The target is a DDE-type integrase/transposase/recombinase from Paenibacillus, possibly a single domain of it: MDQKFKVNEPNKVWVADITYIRCTERRLYLASIMDLCTREIVGWRLGERMTTELVLGALDDAYAAKKPKRKVLHHSDRGSQYASDEYRKRLKTLR

The starting binder is a 118-residue nanobody: QVKLEESGGGLVQAGGSLRLSCAASGRTFSLLLVGWFRQTPGKERELVAAIIWSNGSTHYADSVKGRFTISRDNAKSTVYLQMNSLKPEDTAVYYCAALLMRSNEAYWGPGTQVTVSS

This is the structural model for those sequences.
């Protein structure tokens, strides 16, 4: 994706990401969804395991918070959680 | 490069309240998430509360929900933890931690002691 991509309205393009947070002896992951227009995190979850449930929670929270009226374009890196059947099914349900 | 400094710790009786502050300096425009962790001797640090810098969205550990409130003041680059209805089991060193955008490393403050007497 072009780093200077411009989106002119909120809730048109959301970007999903999982960030590994290096804590002392425990692993901590942040699953986040960012609105590309506003650059705000619209949904997120913290967890000790990088699971499909973590990313689904972030997605569900984003839709609960924003309740977009139109379809949202979703972009993510090539993480296995975002390629899962469960995630793709949830995206179809939430649209 | 973000430097974090906690303050507001101390000794308080059970049922009392304390307010912790975490002042951030340096590249604060890149803050993504700021959180409070706590640690007792011999145990791992546990997440207490976290806040997303840009929109103020919060997360709480189950053990503190309803008693603790995390908030931020973007103009002062400061995060607060209001701790009410304190219990002896809340006794710990409280650490502020920050995650910057496009970073997988947390920045930590030196910690502040909270002691709750029964």
């Amino acid at each position: 994706m072009d780093q200077k991509f411009k989106v002119n309205e909120p809730n048109k393009v959301w970007v999903a990401d999982i960030t590994y947070i290096r804590c002392t002896e425990r692993r901590l992951y942040l699953a986040s969804i960012m609105d590309l227009c506003t650059r705000e995190i619209v949904g997120w979850r913290l967890g000790e395991r990088m699971t499909t449930e973590l990313v689904l929670g972030a997605l569900d929270d984003a839709y609960a918070a924003k309740k977009p009226k139109r379809k949202v374009l979703h972009h993510s890196d090539r993480g296995s959680q975002y390629a899962s059947d469960e995630y793709r099914k949830r995206l179809k349900t939430l649209r | 490069q973000v430097k974090l400094e906690e303050s507001g710790g101390g000794l308080v009786q059970a049922g009392g309240s304390l307010r912790l502050s975490c002042a951030a300096s340096g590249r604060t425009f890149s803050l993504l998430l700021v959180g409070w962790f706590r640690q007792t001797p011999g145990k791992e640090r546990e997440l207490v509360a976290a806040i997303i810098w840009s929109n103020g969205s919060t997360h709480y550990a189950d053990s503190v929900k309803g008693r603790f409130t995390i908030s931020r003041d973007n103009a002062k680059s400061t995060v607060y933890l209001q701790m009410n209805s304190l219990k002896p089991e809340d006794t710990a060193v409280y650490y502020c931690a920050a995650l910057l955008m496009r970073s997988n490393e947390a920045y930590w403050g030196p910690g502040t002691q909270v002691t709750v007497s029964s």

The site combines target strand residues T19 to R22, L28, L30, W44 and L46 with target loop residues C23 to R26 and R39 to I41. Numbering runs sequentially along each chain, with no antibody scheme, and residues below belong to the binder unless assigned to the target. All structures and binding outcomes here are computed; none is measured.

Q: Round 1 tries I52→E in CDR2. I need a binder at least as good as the starting design. Does this clear that bar?

A: No, it is predicted to fall short. I52 rests against target I41 and W44, whereas the variant cannot be placed reliably. Burying a carboxylate between those hydrophobic side chains is probably costly.

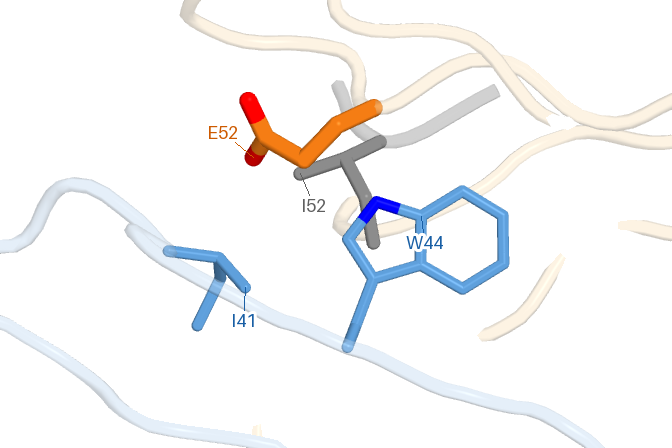
I52→E beside target I41 and W44, with the old side chain gray, the new one orange and target residues blue. The close-ups each come from a single predicted structure, whose polar contacts are dashed; only those that persist from model to model count as bonds in the text.

Q: If we swap in N55→Q in CDR2 with L99→N and S103→P in CDR3, does the binder hold on any differently?

A: Not really; the predicted hold is about the same. Q55 keeps the hydrogen bond to the target I41 backbone and adds one to target W44. N99 still touches target I21 and bonds to the target R22 backbone, while P103 makes no lasting contact. L33 loses target W44, so gains and losses may cancel.

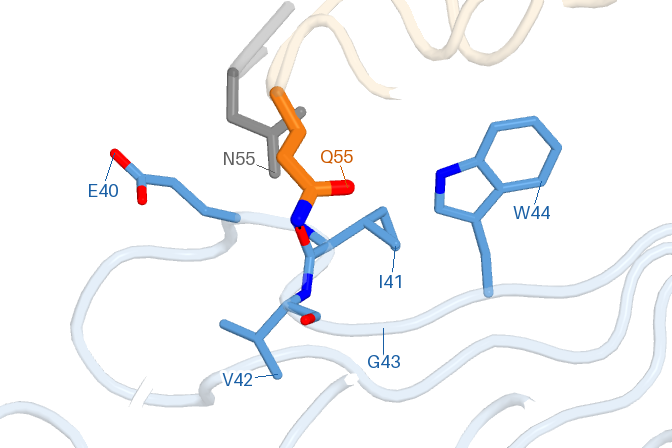
N55→Q with target residues E40 through W44.

Q: Claim: S54→W in CDR2 makes a better binder than the running best. Agree or disagree?

A: Disagree; it is predicted to bind worse. S54 only grazes target E40 and I41, and the variant finds no convincing placement. Tryptophan may be too bulky beside this loop.

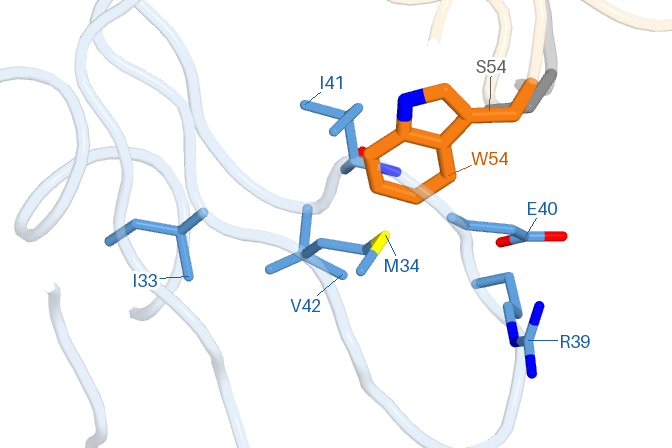
S54→W laid onto the earlier design's pose, near target R39, E40 and I41.

Q: Does L32→Y in CDR1 at least equal the running best?

A: Yes, it matches it in the prediction. Like leucine, tyrosine lies against target L30 and I41, so this patch seems to accept either. New framework contacts with target R26 and L46 bring no clear benefit. Ties are not carried forward.

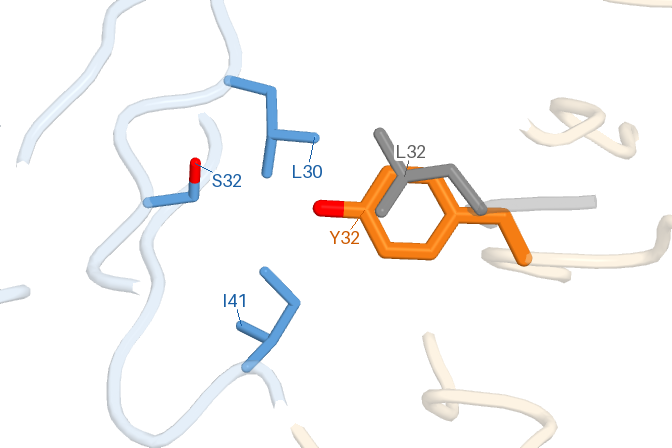
L32→Y with target L30, S32 and I41.

Q: Does swapping in A50→Y in CDR2 change the binder's hold?

A: Yes, the modelled hold weakens. A50 sits just within reach of target W44 and L46, and with tyrosine no dependable complex emerges. The gap is probably too narrow for a ring.

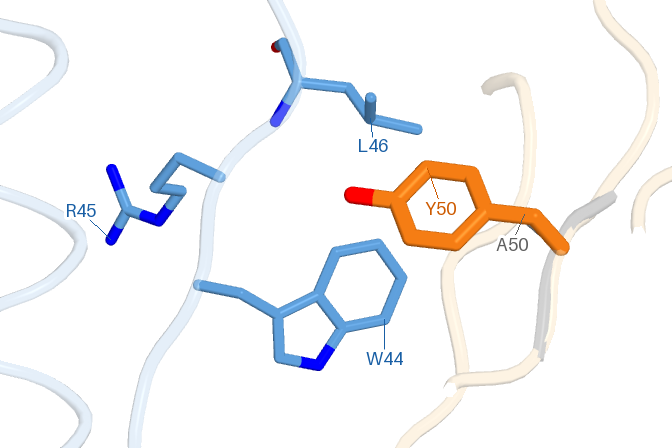
A50→Y laid onto the earlier design's pose, beside target W44, R45 and L46.

Q: Claim: L99→K in CDR3 beats the running best. Agree or disagree?

A: Agree, it is predicted to bind far better. Leucine touches only target I21. Lysine lies along target T19, Y20 and I21, hydrogen bonding to T19 and the Y20 backbone. Its long hydrocarbon stem and terminal amine apparently suit a strand offering both greasy surface and oxygen atoms. A106 and W108 also gain target I21, and E44 bonds to target T24. This becomes the running best.

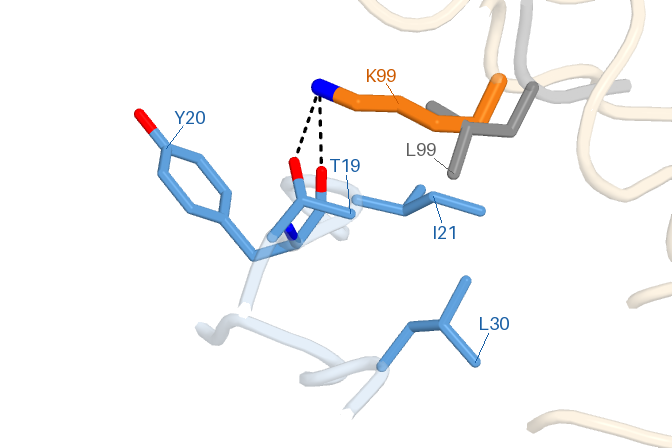
L99→K with target T19, Y20, I21 and L30.

Q: Round 7 combines S57→V and T58→Y in CDR2 with A106→V in CDR3. Does it clear the new bar?

A: No, it is predicted to fall far short, with no trustworthy placement. Valine cannot make the side-chain hydrogen bond that serine can offer target W44. Added bulk at 58, near that tryptophan, or at 106, against target I21, could also be responsible.

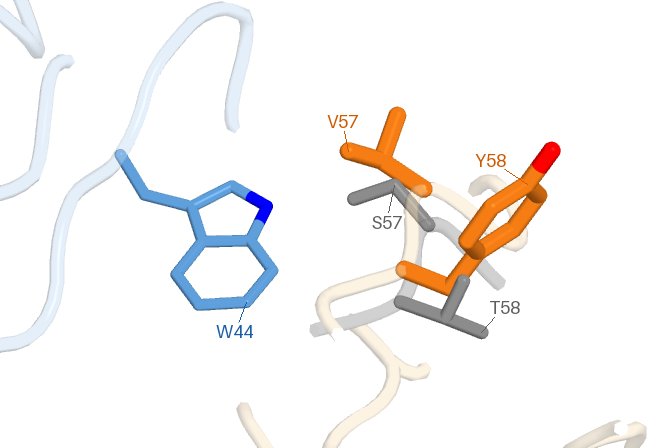
S57→V and T58→Y with target W44.

Q: If we swap in S57→R alone, does the binder hold on differently?

A: Yes, its predicted hold is far weaker. Arginine gains a salt bridge to target D61 and a bond to the target V42 backbone, but gives up the hydrogen bond to target W44. Bonds from E44 to target T24 and K99 to target Y20 also disappear. The new contacts seem a poor exchange.

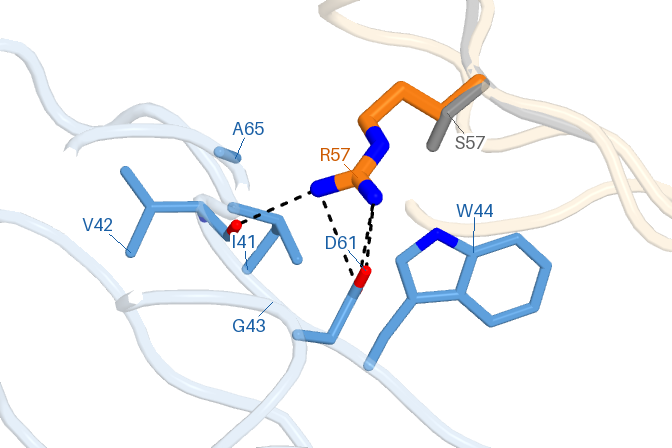
S57→R with target V42, W44 and D61 among its neighbours.

Q: Claim: L33→I in CDR1, with S54→A and T58→A in CDR2, improves on the running best. Agree or disagree?

A: Disagree; computed binding is far worse, and the placement is uncertain. Isoleucine's branching may spoil the fit L33 has against target W44, while the alanines remove hydroxyls at the rim. These effects cannot be separated.

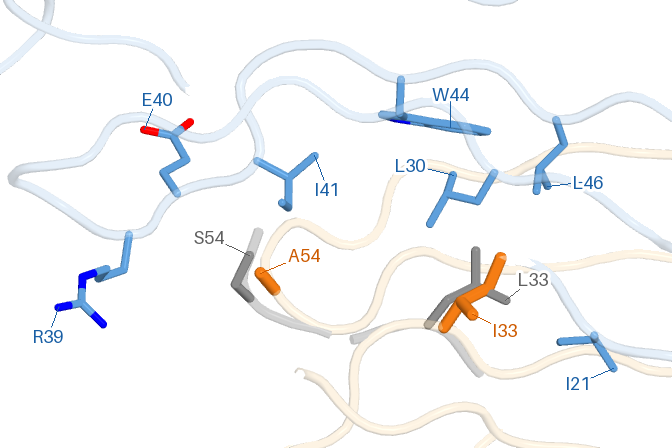
L33→I and S54→A with target residues including L30, I41 and W44.

Q: Is K99→I in CDR3 at least as good as the running best?

A: No, the prediction puts it far below. Isoleucine touches target I21 and L28 but cannot reproduce lysine's hydrogen bonds. The binder shifts, and L32 leaves target L30 and I41. This suggests that lysine helps align the wider interface.

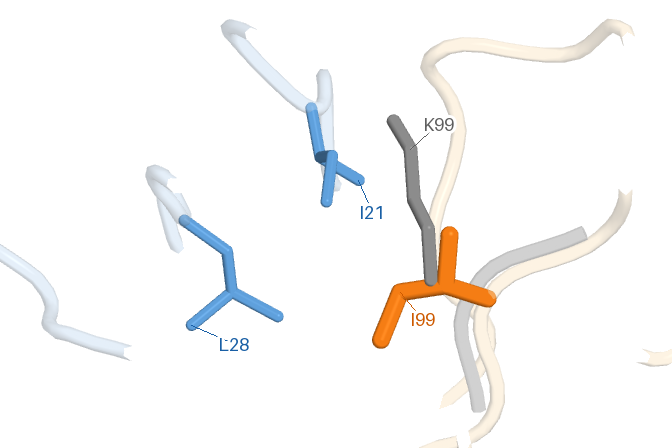
K99→I with target I21 and L28, the old binder laid onto the new pose.

Q: With S54→N in CDR2, is the hold any different?

A: Not really, as modelled. Where serine only brushes the loop, asparagine bonds to the target R39 backbone and leans on target E40. A hydrogen bond at the rim may simply replace one with water.

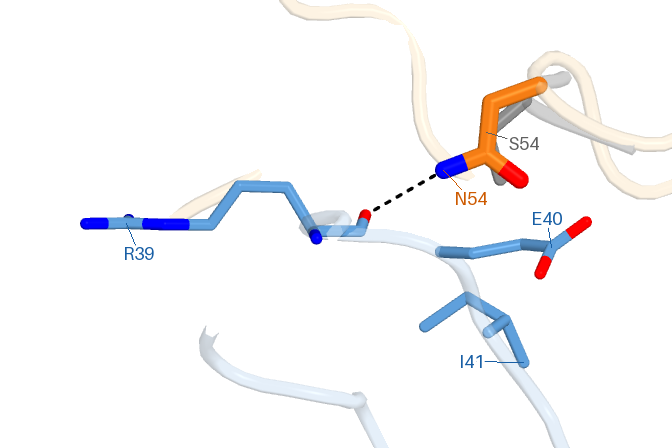
S54→N with target R39, E40 and I41.

Q: Claim: A106→Q in CDR3 gives a better binder. Agree or disagree?

A: Agree, predicted binding improves. Glutamine keeps alanine's contact with target I21 and extends to target R22, bonding to its backbone. The extra reach plausibly secures more of the strand that K99 grips. E44 also adds contacts with target T24. The running best now carries L99→K and A106→Q.

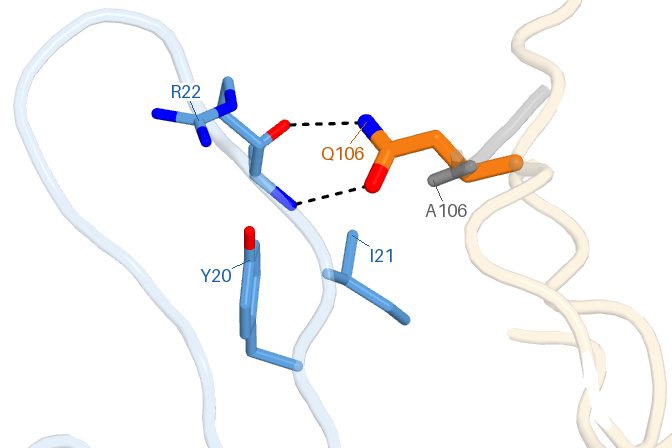
A106→Q with target Y20, I21 and R22.

Q: Round 13 tries S103→G in CDR3. Does it meet that standard?

A: Yes, it is predicted to match it. Neither residue touches the target consistently. R102 no longer sits near the similarly charged target R39, but without evident benefit.

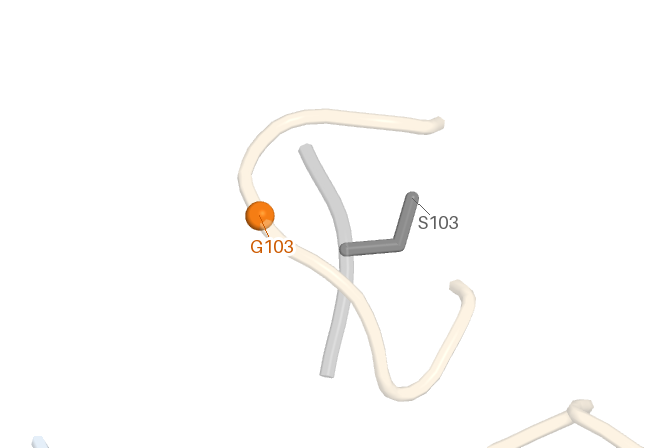
S103→G, with no target residue close enough to draw.

Q: If we swap in K99→Y, does the hold change?

A: Yes, it is expected to weaken greatly. Tyrosine retains target I21 but loses target T19 and Y20, including the backbone hydrogen bond. L33 also loses target W44. A rigid ring seems unable to follow the strand as lysine does.

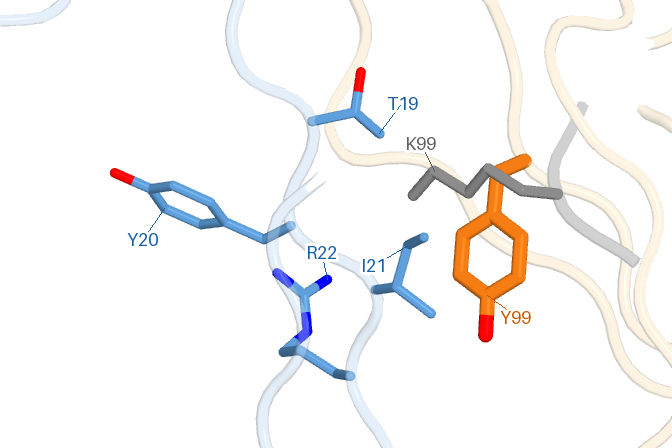
K99→Y with target T19 through R22.

Q: Claim: L33→Y in CDR1, plus A50→S and T58→S in CDR2, outdoes the running best. Agree or disagree?

A: Disagree; it binds far worse in the prediction. Y33 keeps target L30 and L46 but trades target W44 for I21, which F37 loses. E44 sheds contacts with target C23 and T24, and both serines remain marginal. The larger ring may disturb the packing, though it is not tested alone.

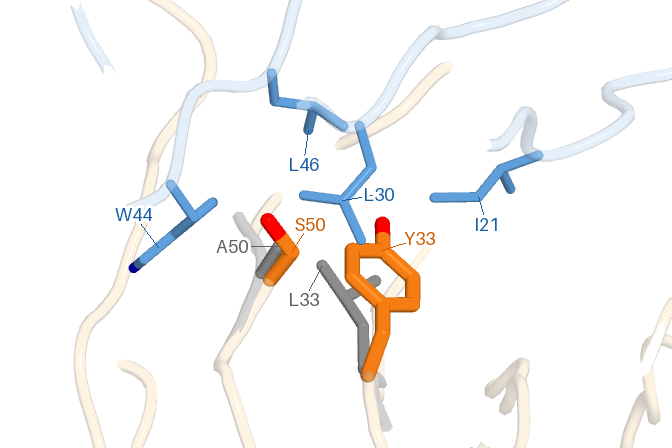
L33→Y and A50→S with target I21, L30, W44 and L46.

Q: Round 16 brings I52→M, S57→T and T58→I, all in CDR2. Does it clear the bar?

A: Yes, and it is predicted to surpass it. M52 still covers target I41 and W44, T57 preserves the hydrogen bond to that tryptophan, and I58 remains peripheral. S54 gains a bond to the target I41 backbone, while L33 loses target L30. A subtly better fit is plausible, but no single mutation can take the credit. All three join the running best.

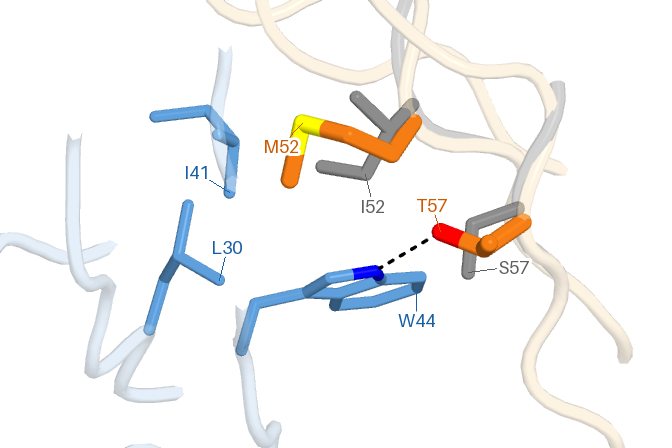
I52→M and S57→T with target L30, I41 and W44.

Q: Do T57→E and I58→V in CDR2, with R102→I in CDR3, alter the hold?

A: Not really; the computed result is similar. E57 still hydrogen bonds to target W44, and V58 hardly reaches it. I102 removes a positive charge near target R39, yet neither that nor extra packing by M52 and W108 yields a net gain.

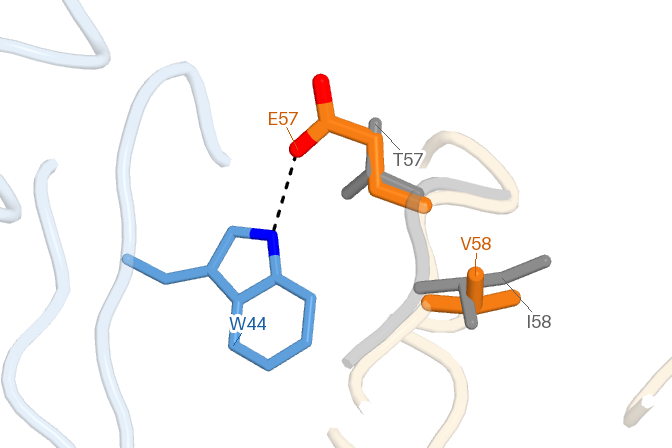
T57→E and I58→V with target W44.

Q: Claim: K99→R binds better than the running best. Agree or disagree?

A: Disagree; it is predicted to bind worse. Arginine keeps the charge, the target I21 contact and the bond to the target Y20 backbone. It bonds to target T19 instead of resting against it, and F37 loses target I21. These similar contacts explain little, though the broader tip may fit less well.

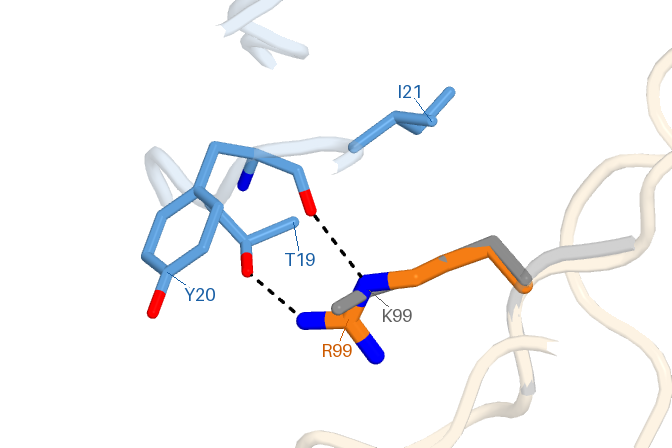
K99→R with target T19, Y20 and I21.

Q: Does Q106→E in CDR3 measure up to the running best?

A: Yes, the prediction is about level. Glutamate preserves glutamine's contacts with target I21 and R22 and adds a salt bridge to the latter. The cost of taking water from the charges may offset their attraction. Q106 stays.

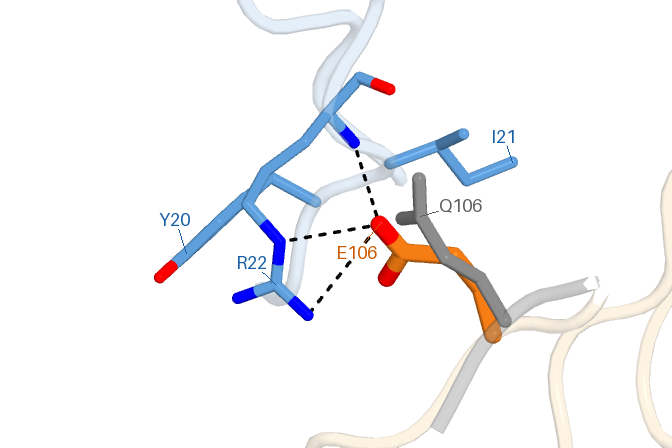
Q106→E with target Y20, I21 and R22.

The overall best carries I52→M, S57→T, T58→I, L99→K and A106→Q. It is predicted to bind far better than the start, with a confidently modelled interface.

Its sequence is: QVKLEESGGGLVQAGGSLRLSCAASGRTFSLLLVGWFRQTPGKERELVAAIMWSNGTIHYADSVKGRFTISRDNAKSTVYLQMNSLKPEDTAVYYCAAKLMRSNEQYWGPGTQVTVSS

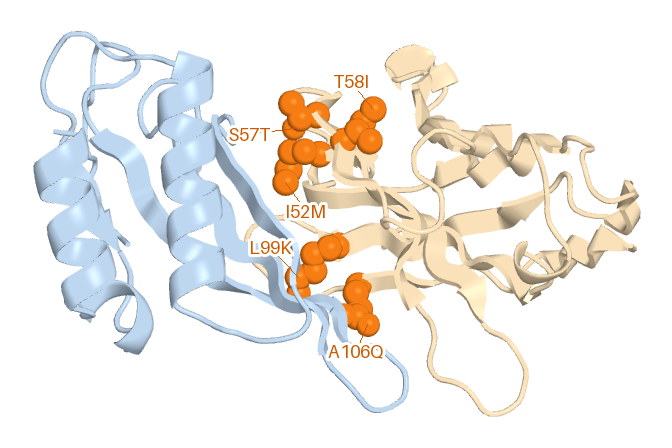
The final complex, with the target pale blue, the binder pale orange and side chains that differ from the start as orange spheres.

The predictions favor a binder that combines packing with backbone hydrogen bonds along target T19 to R22. Lysine at 99 does this best, ahead of leucine, isoleucine, tyrosine and even arginine, while glutamine or glutamate serves at 106. Around target L30, I41, W44 and L46, they favor leucine or tyrosine at 32, leucine at 33 and a hydrophobic residue such as methionine at 52, with a hydrogen-bond partner for target W44 at 57. N55 and H59 support this patch, and framework F37, E44 and L47 meet the target stretch from I21 to L28.

They disfavor glutamate at 52, arginine at 57 and large rings at 50 or 54. Extra salt bridges and rim hydrogen bonds bring no reliable predicted gain, so preserving the central contacts comes first.